# Editing a nanobody against a Comatulida fatty acid-binding protein-like target

Target, a fatty acid-binding protein-like sequence from Comatulida: MAKVNLSGRYVLDKSENFEAFLKALNVGIIHRKMAGKVTPTVEIEQNGDTIVIKTSTTLKNQHQKFKIGEEFMSNITWGERDSRVRAYWEGERLVISPVEDDEDLPTITREIIDGKLVLTQQIRNVVAKRYFVSC

Starting nanobody (VHH), numbered sequentially along the chain: DVQLVESGGGVVQPGGSLRLSCVASGYTFFIYVRGWYRQAPGKEREKVAHIYSNGNTYYADSAKGRFTISRDESKNTVYLQMNSLRPEDTAAYYCRAREIILGGDYWGQGTLVTVSS

A model of the two together, with the target as the first chain:
Amino acid sequence: MAKVNLSGRYVLDKSENFEAFLKALNVGIIHRKMAGKVTPTVEIEQNGDTIVIKTSTTLKNQHQKFKIGEEFMSNITWGERDSRVRAYWEGERLVISPVEDDEDLPTITREIIDGKLVLTQQIRNVVAKRYFVSC
Amino acid sequence: DVQLVESGGGVVQPGGSLRLSCVASGYTFFIYVRGWYRQAPGKEREKVAHIYSNGNTYYADSAKGRFTISRDESKNTVYLQMNSLRPEDTAAYYCRAREIILGGDYWGQGTLVTVSS
């Protein structure tokens, strides 16, 4: 059972340690700087255990739909390929993590803190946070 | 809006060499990793070699010491030099690229490599 409703429309406000996360993914410095300038808008529709996440940028749009507990293929973890992942709740955090135990595949969490949607991206010991405000 | 086209496959004897090429076209500026996968009949697709935008490379154990990945940025081309080929290297070889904006993948159509006497 979901302990929080993530539904809403959000825009990226700031990021912490995102360049380090991208560096851990072997992203070169030019691409890291360009990715850091992208300001996505995220729309989340949460209906029970079904979650739809739509991410929009001026360059590309992305649509993901999944159910809690169900495995799905996703590029949302930003690894070198799509990963088989599963979504689940850890308290009030939505966790999306690889089914395979592979330290080279990132884990994503989403939670509401002080009215902001906080996206946490982790690979090995590198943790990035991206803060989205309601719009 | 990125297309990948492989070439260089063919039939070669054990111990021989082939060089695969993968030309990218379209909106390639945001591609941060390019590489090669292969799939032998009846087997799952497996990683072979990748080159990342920071210059780092990855090689599967089966490829180390025999295969070399390289790139020519001016031609938007990535190469796989395959030396000391063995029958177990027989597979369809696929070029793959991933973009940094939203993590999308692009795949080529594949090129067939056959290693036999």

Every structure and binding outcome here was predicted by computation, and none was measured.

## Round 1

What Arg96 to Lys and Arg98 to Gln produced was essentially unaltered predicted binding, so the starting design remained the running best. Both CDR3 arginines had hydrogen-bonded to the backbone of the target's Gly79–Arg81 loop. Lys96 only grazed that loop, while Gln98 kept the bond to Gly79 but lost the salt bridge to target Asp82. These arginine contacts therefore seemed dispensable.

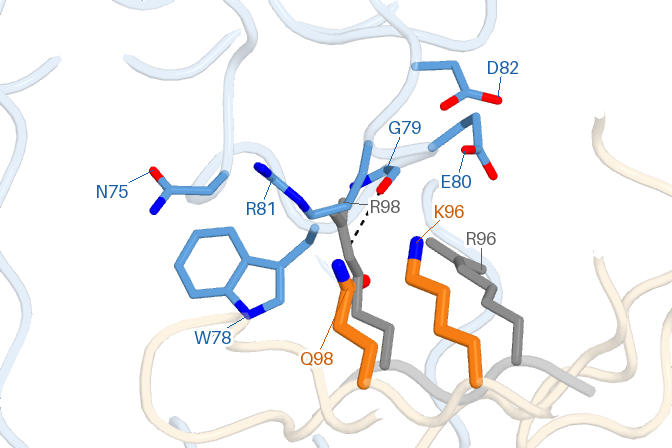
Arg96 to Lys and Arg98 to Gln beside target Gly79, Glu80, Arg81 and Asp82, with old side chains gray, new ones orange and target residues blue. Only one of the repeated predictions is pictured each time, with dashes for its possible hydrogen bonds; the text goes by what most predictions agree on, which may be fewer bonds.

## Round 2

Here is what Tyr32 to Phe, Ile100 to Pro and Ile101 to Thr did: they sharply lowered predicted affinity. The variant had no reliable pose and was dropped. Tyr32 in CDR1 had hydrogen-bonded to the backbone of target Trp78, and the CDR3 isoleucines had covered target Val27, His31, Val38, Leu59 and Lys60. Removing a hydroxyl, constraining the backbone with proline or making a greasy contact polar could each have hurt.

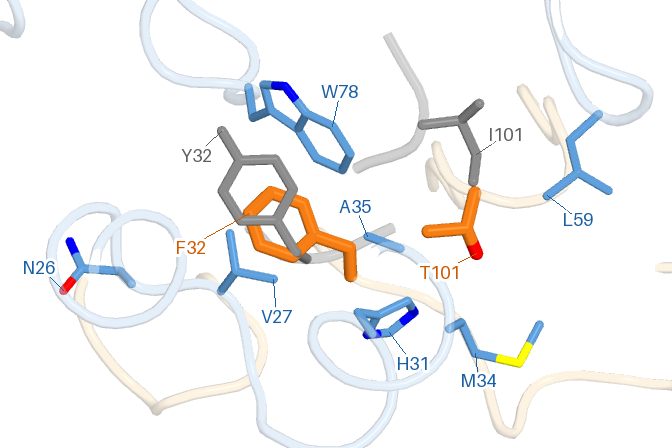
Tyr32 to Phe and Ile101 to Thr near target Val27, His31, Leu59 and Trp78.

## Round 3

The variant with Leu102 to His, Asp105 to Asn and Tyr106 to Asn, all in CDR3, was predicted to perform far worse than the running best. It was discarded without a dependable pose. Leu102 had rested against target Thr55 and Lys60–Gln62, and Tyr106 had hydrogen-bonded to target Lys60. Disturbing these plausibly outweighed any relief from removing the charge of Asp105 near target Asp82.

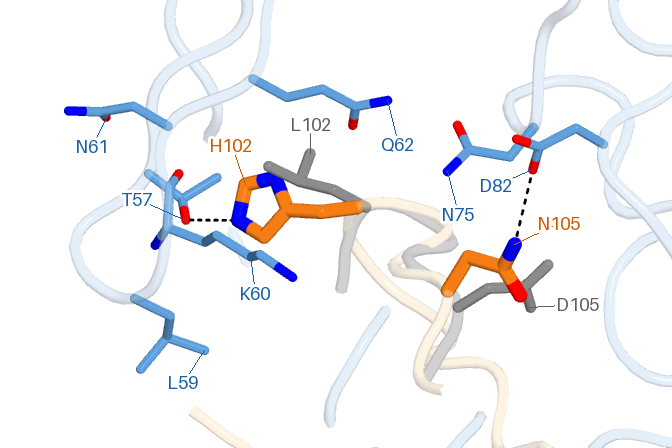
Leu102 to His and Asp105 to Asn near target Lys60, Gln62, Asn75 and Asp82.

## Round 4

Tyr52 to His, Arg96 to Asn and Leu102 to Phe produced much weaker predicted binding and were not kept. No convincing complex emerged. Tyr52 in CDR2 had lain against target Asn26 and Glu80, hydrogen-bonding to the latter. Since round 1 had tolerated losing Arg96, the smaller ring at 52 and the bulkier side chain at 102 were the likelier causes.

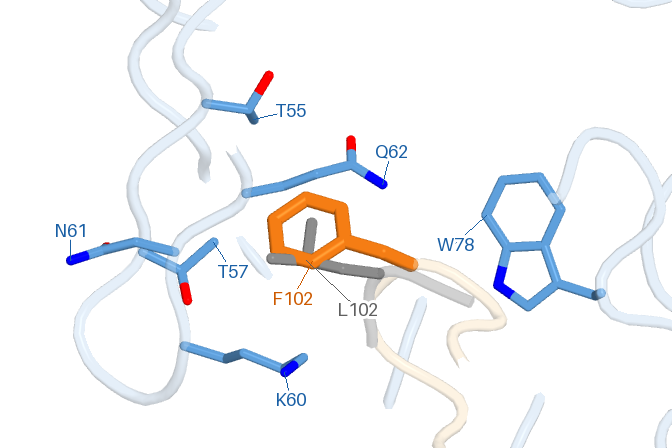
Leu102 to Phe among target Thr55, Thr57, Lys60, Asn61 and Gln62.

## Round 5

Asn54 to Thr and Asp105 to Ser raised predicted affinity, and this variant became the running best. In CDR2, Thr54 gave up the asparagine's hydrogen bonds to target Asn26 and merely brushed target Gly28. Binder Ser53 and Asn56 also lost hydrogen bonds, while binder Arg98 gained packing on target Trp78. Ser105 made no stable contact but removed a negative charge near target Asp82. Less repulsion could explain the gain, although neither edit was tested alone.

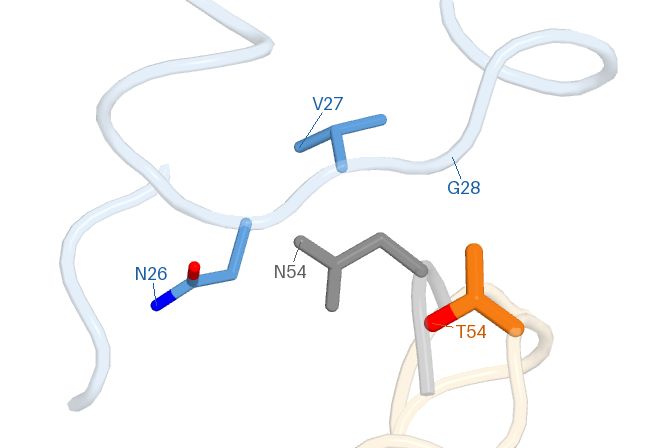
Asn54 to Thr beside target Asn26, Val27 and Gly28.

## Round 6

With Tyr52 to His and Leu102 to Phe, the binder was predicted to perform far worse than the running best, which stood. The model could not place it with confidence. This repeated round 4 with Arg96 intact, strengthening the inference that Tyr52 against target Asn26, Leu102 against the target's Thr55–Gln62 stretch, or both, were hard to replace.

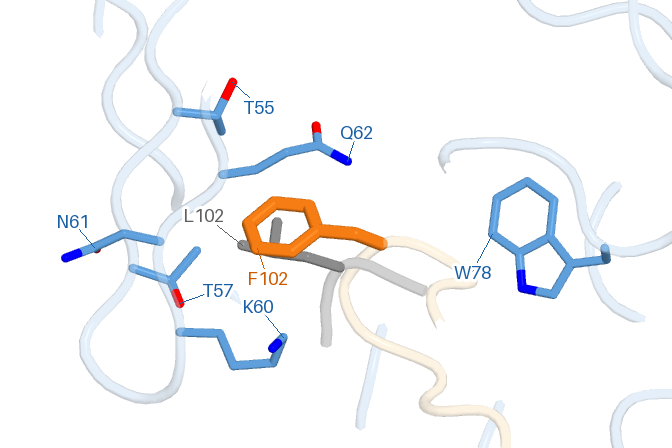
Leu102 to Phe with target Thr55, Thr57, Gln62 and Trp78.

## Round 7

What Phe29 to Leu, Ile100 to Phe and Gly103 to His produced was much weaker predicted binding, and the variant was set aside. Leu29 in CDR1 kept the contacts with target His31 and Met34. Phe100 still covered target Val27, His31 and Ala35 but lost a backbone hydrogen bond to target Trp78, and His103 bonded to target Gln121. The whole pose shifted, breaking the bond from binder His50 to target Glu80. The three edits may have fitted poorly together, but the contacts did not single one out.

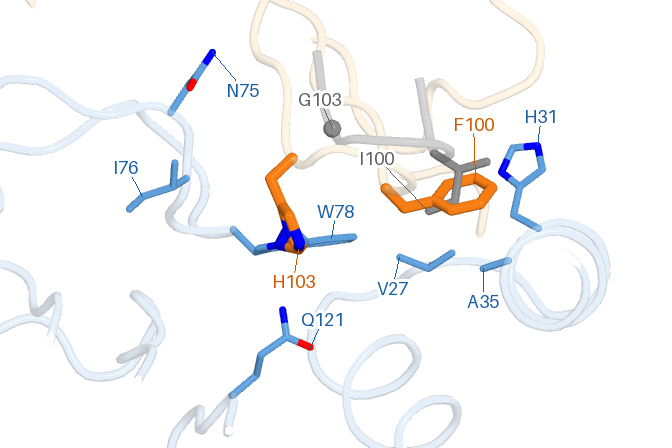
Ile100 to Phe and Gly103 to His near target Val27, His31, Trp78 and Gln121.

## Round 8

Asn56 to Thr and Ile101 to Val kept predicted affinity about the same and were not carried forward. Position 56 in CDR2 had no lasting contact either way. Val101 covered target Val38, Thr57 and Leu59 as isoleucine had, suggesting that a slightly smaller branched hydrophobe sufficed. Binder His50 lost its hydrogen bond to target Glu80 at no evident cost.

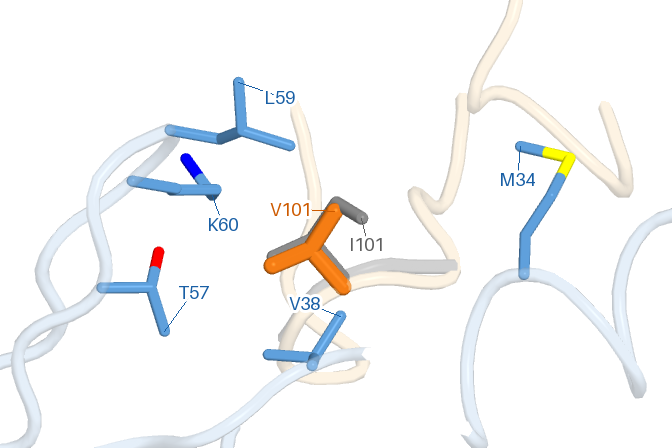
Ile101 to Val beside target Val38, Thr57 and Leu59.

## Round 9

The variant with Tyr58 to Asn, Ile100 to Phe and Gly104 to Asn was predicted to outperform the running best, and replaced it. Position 58 in CDR2 stayed at the fringe of target Glu80. Phe100 lay along the target helix at His31, Met34 and Ala35, giving up Val27 and the bond to Trp78. Where glycine had offered almost nothing, Asn104 hydrogen-bonded to target Gln62 and the backbone of target Asn61. An amide suits that polar strand and a ring suits the helix face, so either may have helped.

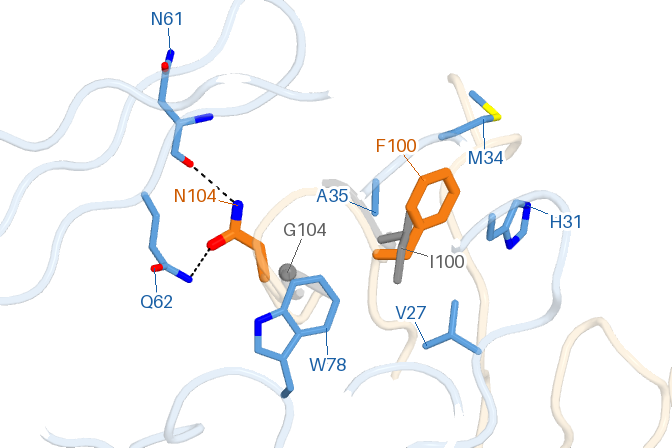
Ile100 to Phe and Gly104 to Asn with target His31, Met34, Ala35, Asn61 and Gln62.

## Round 10

Phe100 to Gln, Gly103 to Phe and Asn104 to Ser gave much weaker predicted binding and were rejected. Gln100 hydrogen-bonded to the backbone of target His31 but left Met34, and the shorter Ser104 lost the bonds to target Asn61 and Gln62. Phe103 reached target Leu22 and Leu25, while binder Phe30 and Ile101 slipped off target Lys60. The new hydrophobic contact apparently could not make up for these losses.

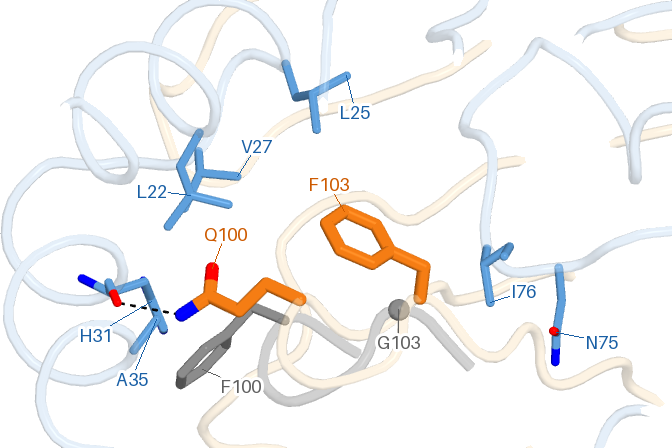
Phe100 to Gln and Gly103 to Phe near target Leu22, Leu25, His31 and Ala35.

## Round 11

Here is what Tyr52 to Asp and Ser53 to Thr did: they cut predicted affinity steeply. No trustworthy pose remained, and the running best was retained. Ser53 had scarcely reached target His31, whereas Tyr52 had leaned on target Asn26. Aspartate removed that broad ring and brought a negative charge toward target Glu80, making it the more plausible cause.

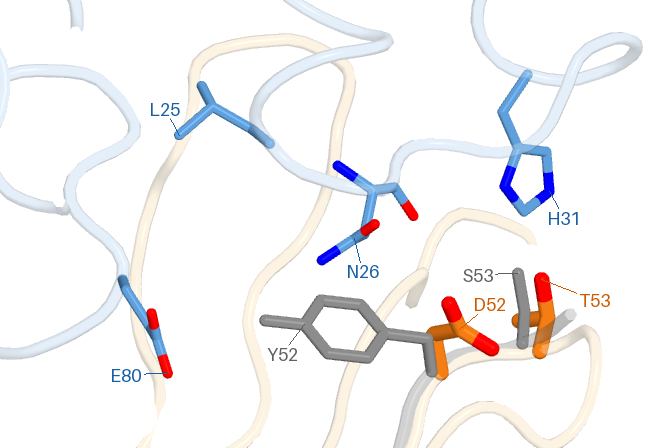
Tyr52 to Asp and Ser53 to Thr, laid onto the earlier design's pose, near target Asn26, His31 and Glu80.

## Round 12

The variant with Ser53 to Ala, Phe100 to Leu and Ser105 to Asn was predicted to fare far worse than the running best and was dropped. Its placement was uncertain. By then Ser105 had been hydrogen-bonding to target Asn75, so both that bond and the ring's cover of the target helix were at stake. Isoleucine had worked earlier at 100, so lost aromaticity alone was not a sufficient explanation.

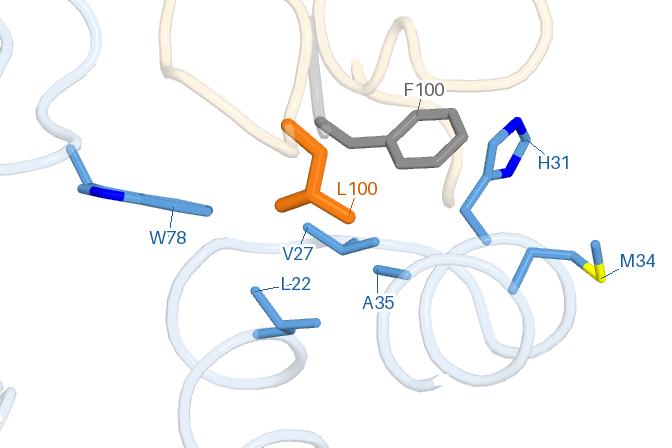
Phe100 to Leu beside target His31, Met34 and Ala35.

## Round 13

What Tyr32 to Arg, Leu102 to Tyr and Asn104 to Arg produced was far weaker predicted binding, with no credible pose, and none was kept. Tyr32 had rested on target Val27, while Leu102 and Asn104 had both engaged target Asn61 and Gln62. Long, charged arginines and a bulky tyrosine probably fitted these close contacts poorly.

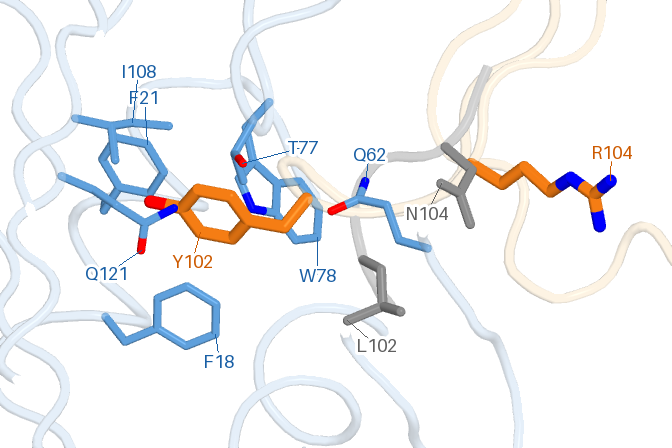
Leu102 to Tyr and Asn104 to Arg, laid onto the earlier design's pose, near target Phe18, Phe21, Gln62 and Trp78.

## Round 14

Phe30 to Met and Arg98 to Lys left predicted affinity roughly unchanged, and the running best stayed. Met30 in CDR1 preserved the packing on target Leu59 and Lys60, and binder Ile101 added target Thr57. Lys98 remained against target Trp78 but lost the hydrogen bonds to the backbone of Trp78 and Gly79. As in round 1, arginine's bonds appeared optional.

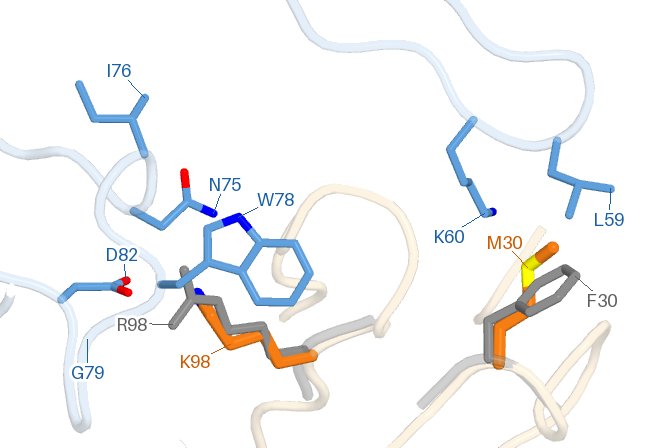
Phe30 to Met and Arg98 to Lys near target Leu59, Lys60, Trp78 and Gly79.

## Round 15

With Phe30 to Leu and Gly103 to His, the binder was predicted to perform better than the running best and took its place. Leu30 kept target Lys60 but released Leu59. His103 packed against target Trp78, which glycine had hardly reached. Binder Arg98 moved from Trp78 to target Asn75 and regained its salt bridge with Asp82, and binder framework Glu44 met target Met73. Ring-to-ring packing may have helped, but the same histidine had sat differently in round 7, so any benefit probably depended on its neighbors.

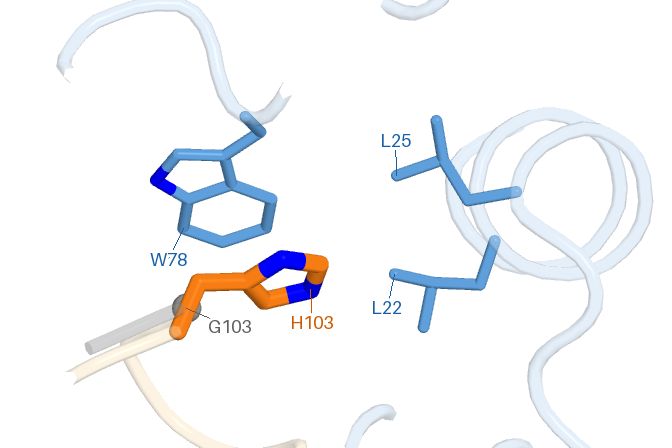
Gly103 to His with target Leu22, Leu25 and Trp78.

## Round 16

Tyr32 to Phe, Arg98 to Phe and Leu102 to Ile produced much weaker predicted binding and were discarded. The complex could not be modelled reliably. Phe98 could not pair with target Asp82, although glutamine had been tolerated there. Isoleucine branches closer to the backbone than leucine and may have sat badly against target Asn61 and Gln62. The lost hydroxyl at 32, shared with round 2, was another candidate.

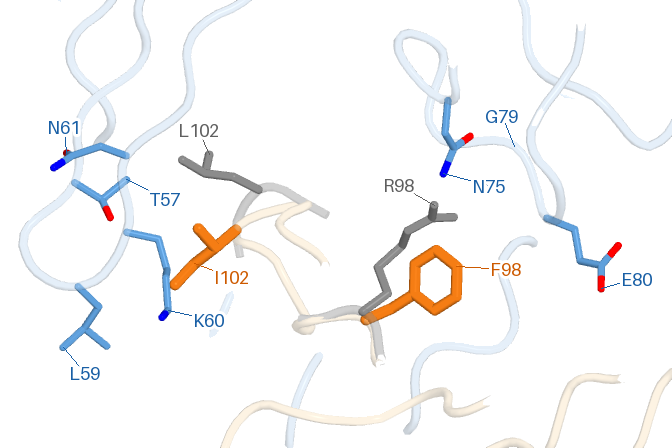
Leu102 to Ile and Arg98 to Phe, laid onto the earlier design's pose, near target Lys60, Asn61, Asn75 and Gly79.

## Round 17

Phe100 to Tyr and Leu102 to Val lowered predicted affinity greatly, leaving no firm pose, and the running best held. Tyrosine added a hydroxyl to a ring that had lain against target Met34 and Ala35, while valine shortened the side chain spanning target Thr55, Thr57 and Gln62. Either modest change might have spoiled a close fit.

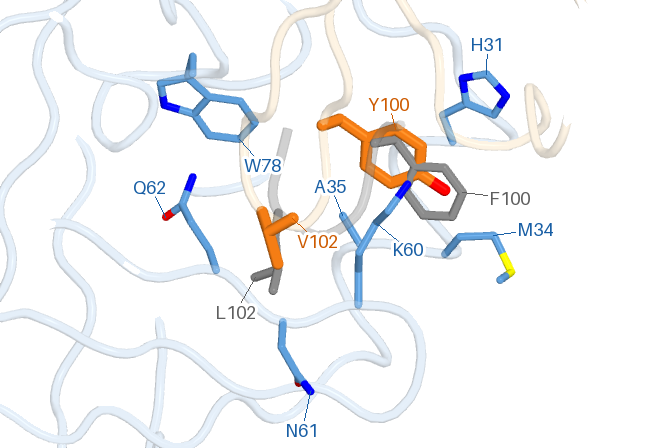
Phe100 to Tyr and Leu102 to Val near target His31, Met34, Ala35 and Gln62.

## Round 18

The variant with Tyr52 to Leu and Phe100 to Leu was predicted to perform far worse than the running best and was not kept. It too lacked a settled pose. The edits removed the rings that had rested on target Asn26 and on the target helix. Each position had been changed in earlier large losses, so neither could be blamed alone.

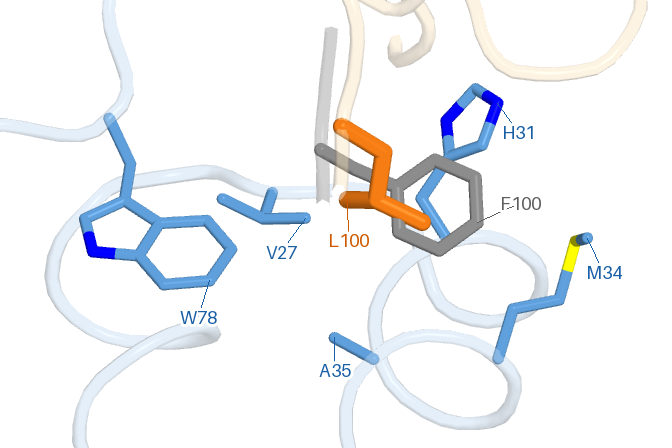
Phe100 to Leu among target Val27, His31, Met34, Ala35 and Trp78.

## What the predictions favor

The best design overall came from round 15 and was predicted to bind far better than the start, with a confidently modelled interface. It carried Phe30 to Leu, Asn54 to Thr, Tyr58 to Asn, Ile100 to Phe, Gly103 to His, Gly104 to Asn and Asp105 to Ser.

Final sequence: DVQLVESGGGVVQPGGSLRLSCVASGYTFLIYVRGWYRQAPGKEREKVAHIYSTGNTNYADSAKGRFTISRDESKNTVYLQMNSLRPEDTAAYYCRAREFILHNSYWGQGTLVTVSS

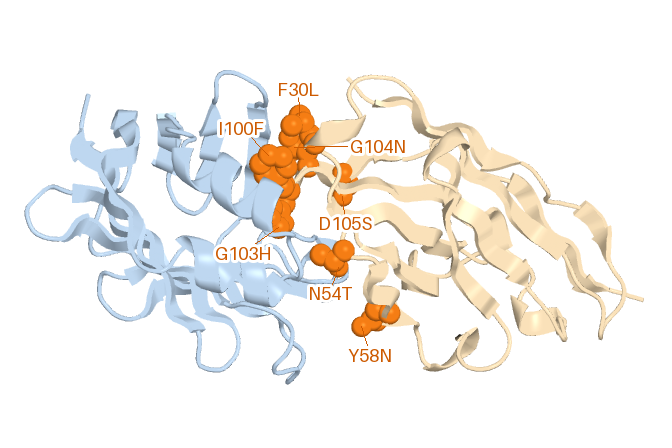
The whole final complex, with the target pale blue, the binder pale orange and the side chains that differ from the start as orange spheres.

The predictions favor a hydrophobic CDR3 core: Phe100 on the target helix at His31, Met34 and Ala35, isoleucine or valine at 101 against target Val38 and Leu59, and Leu102 against target Thr55, Thr57 and Lys60–Gln62. Beside it, they favor His103 on target Trp78, Asn104 bonding to target Asn61 and Gln62, and a small neutral residue at 105.

Outside CDR3, the favored design kept Phe29 on the target helix, Tyr32 on target Val27 and Tyr52 on target Asn26. Framework Glu44 and Lys47 formed salt bridges with target Arg84 and Glu80, respectively, but were never varied. Binder position 30 accepted several hydrophobic side chains, and 98 accepted arginine, lysine or glutamine.

Because edits always came in groups, the cautions are inferences. The predictions argue against replacing binder Leu102, Tyr52 or Tyr32, since every variant that did so lost heavily. They also disfavor proline, glutamine, leucine or tyrosine at 100, and negative charge facing the target's Glu80 and Asp82.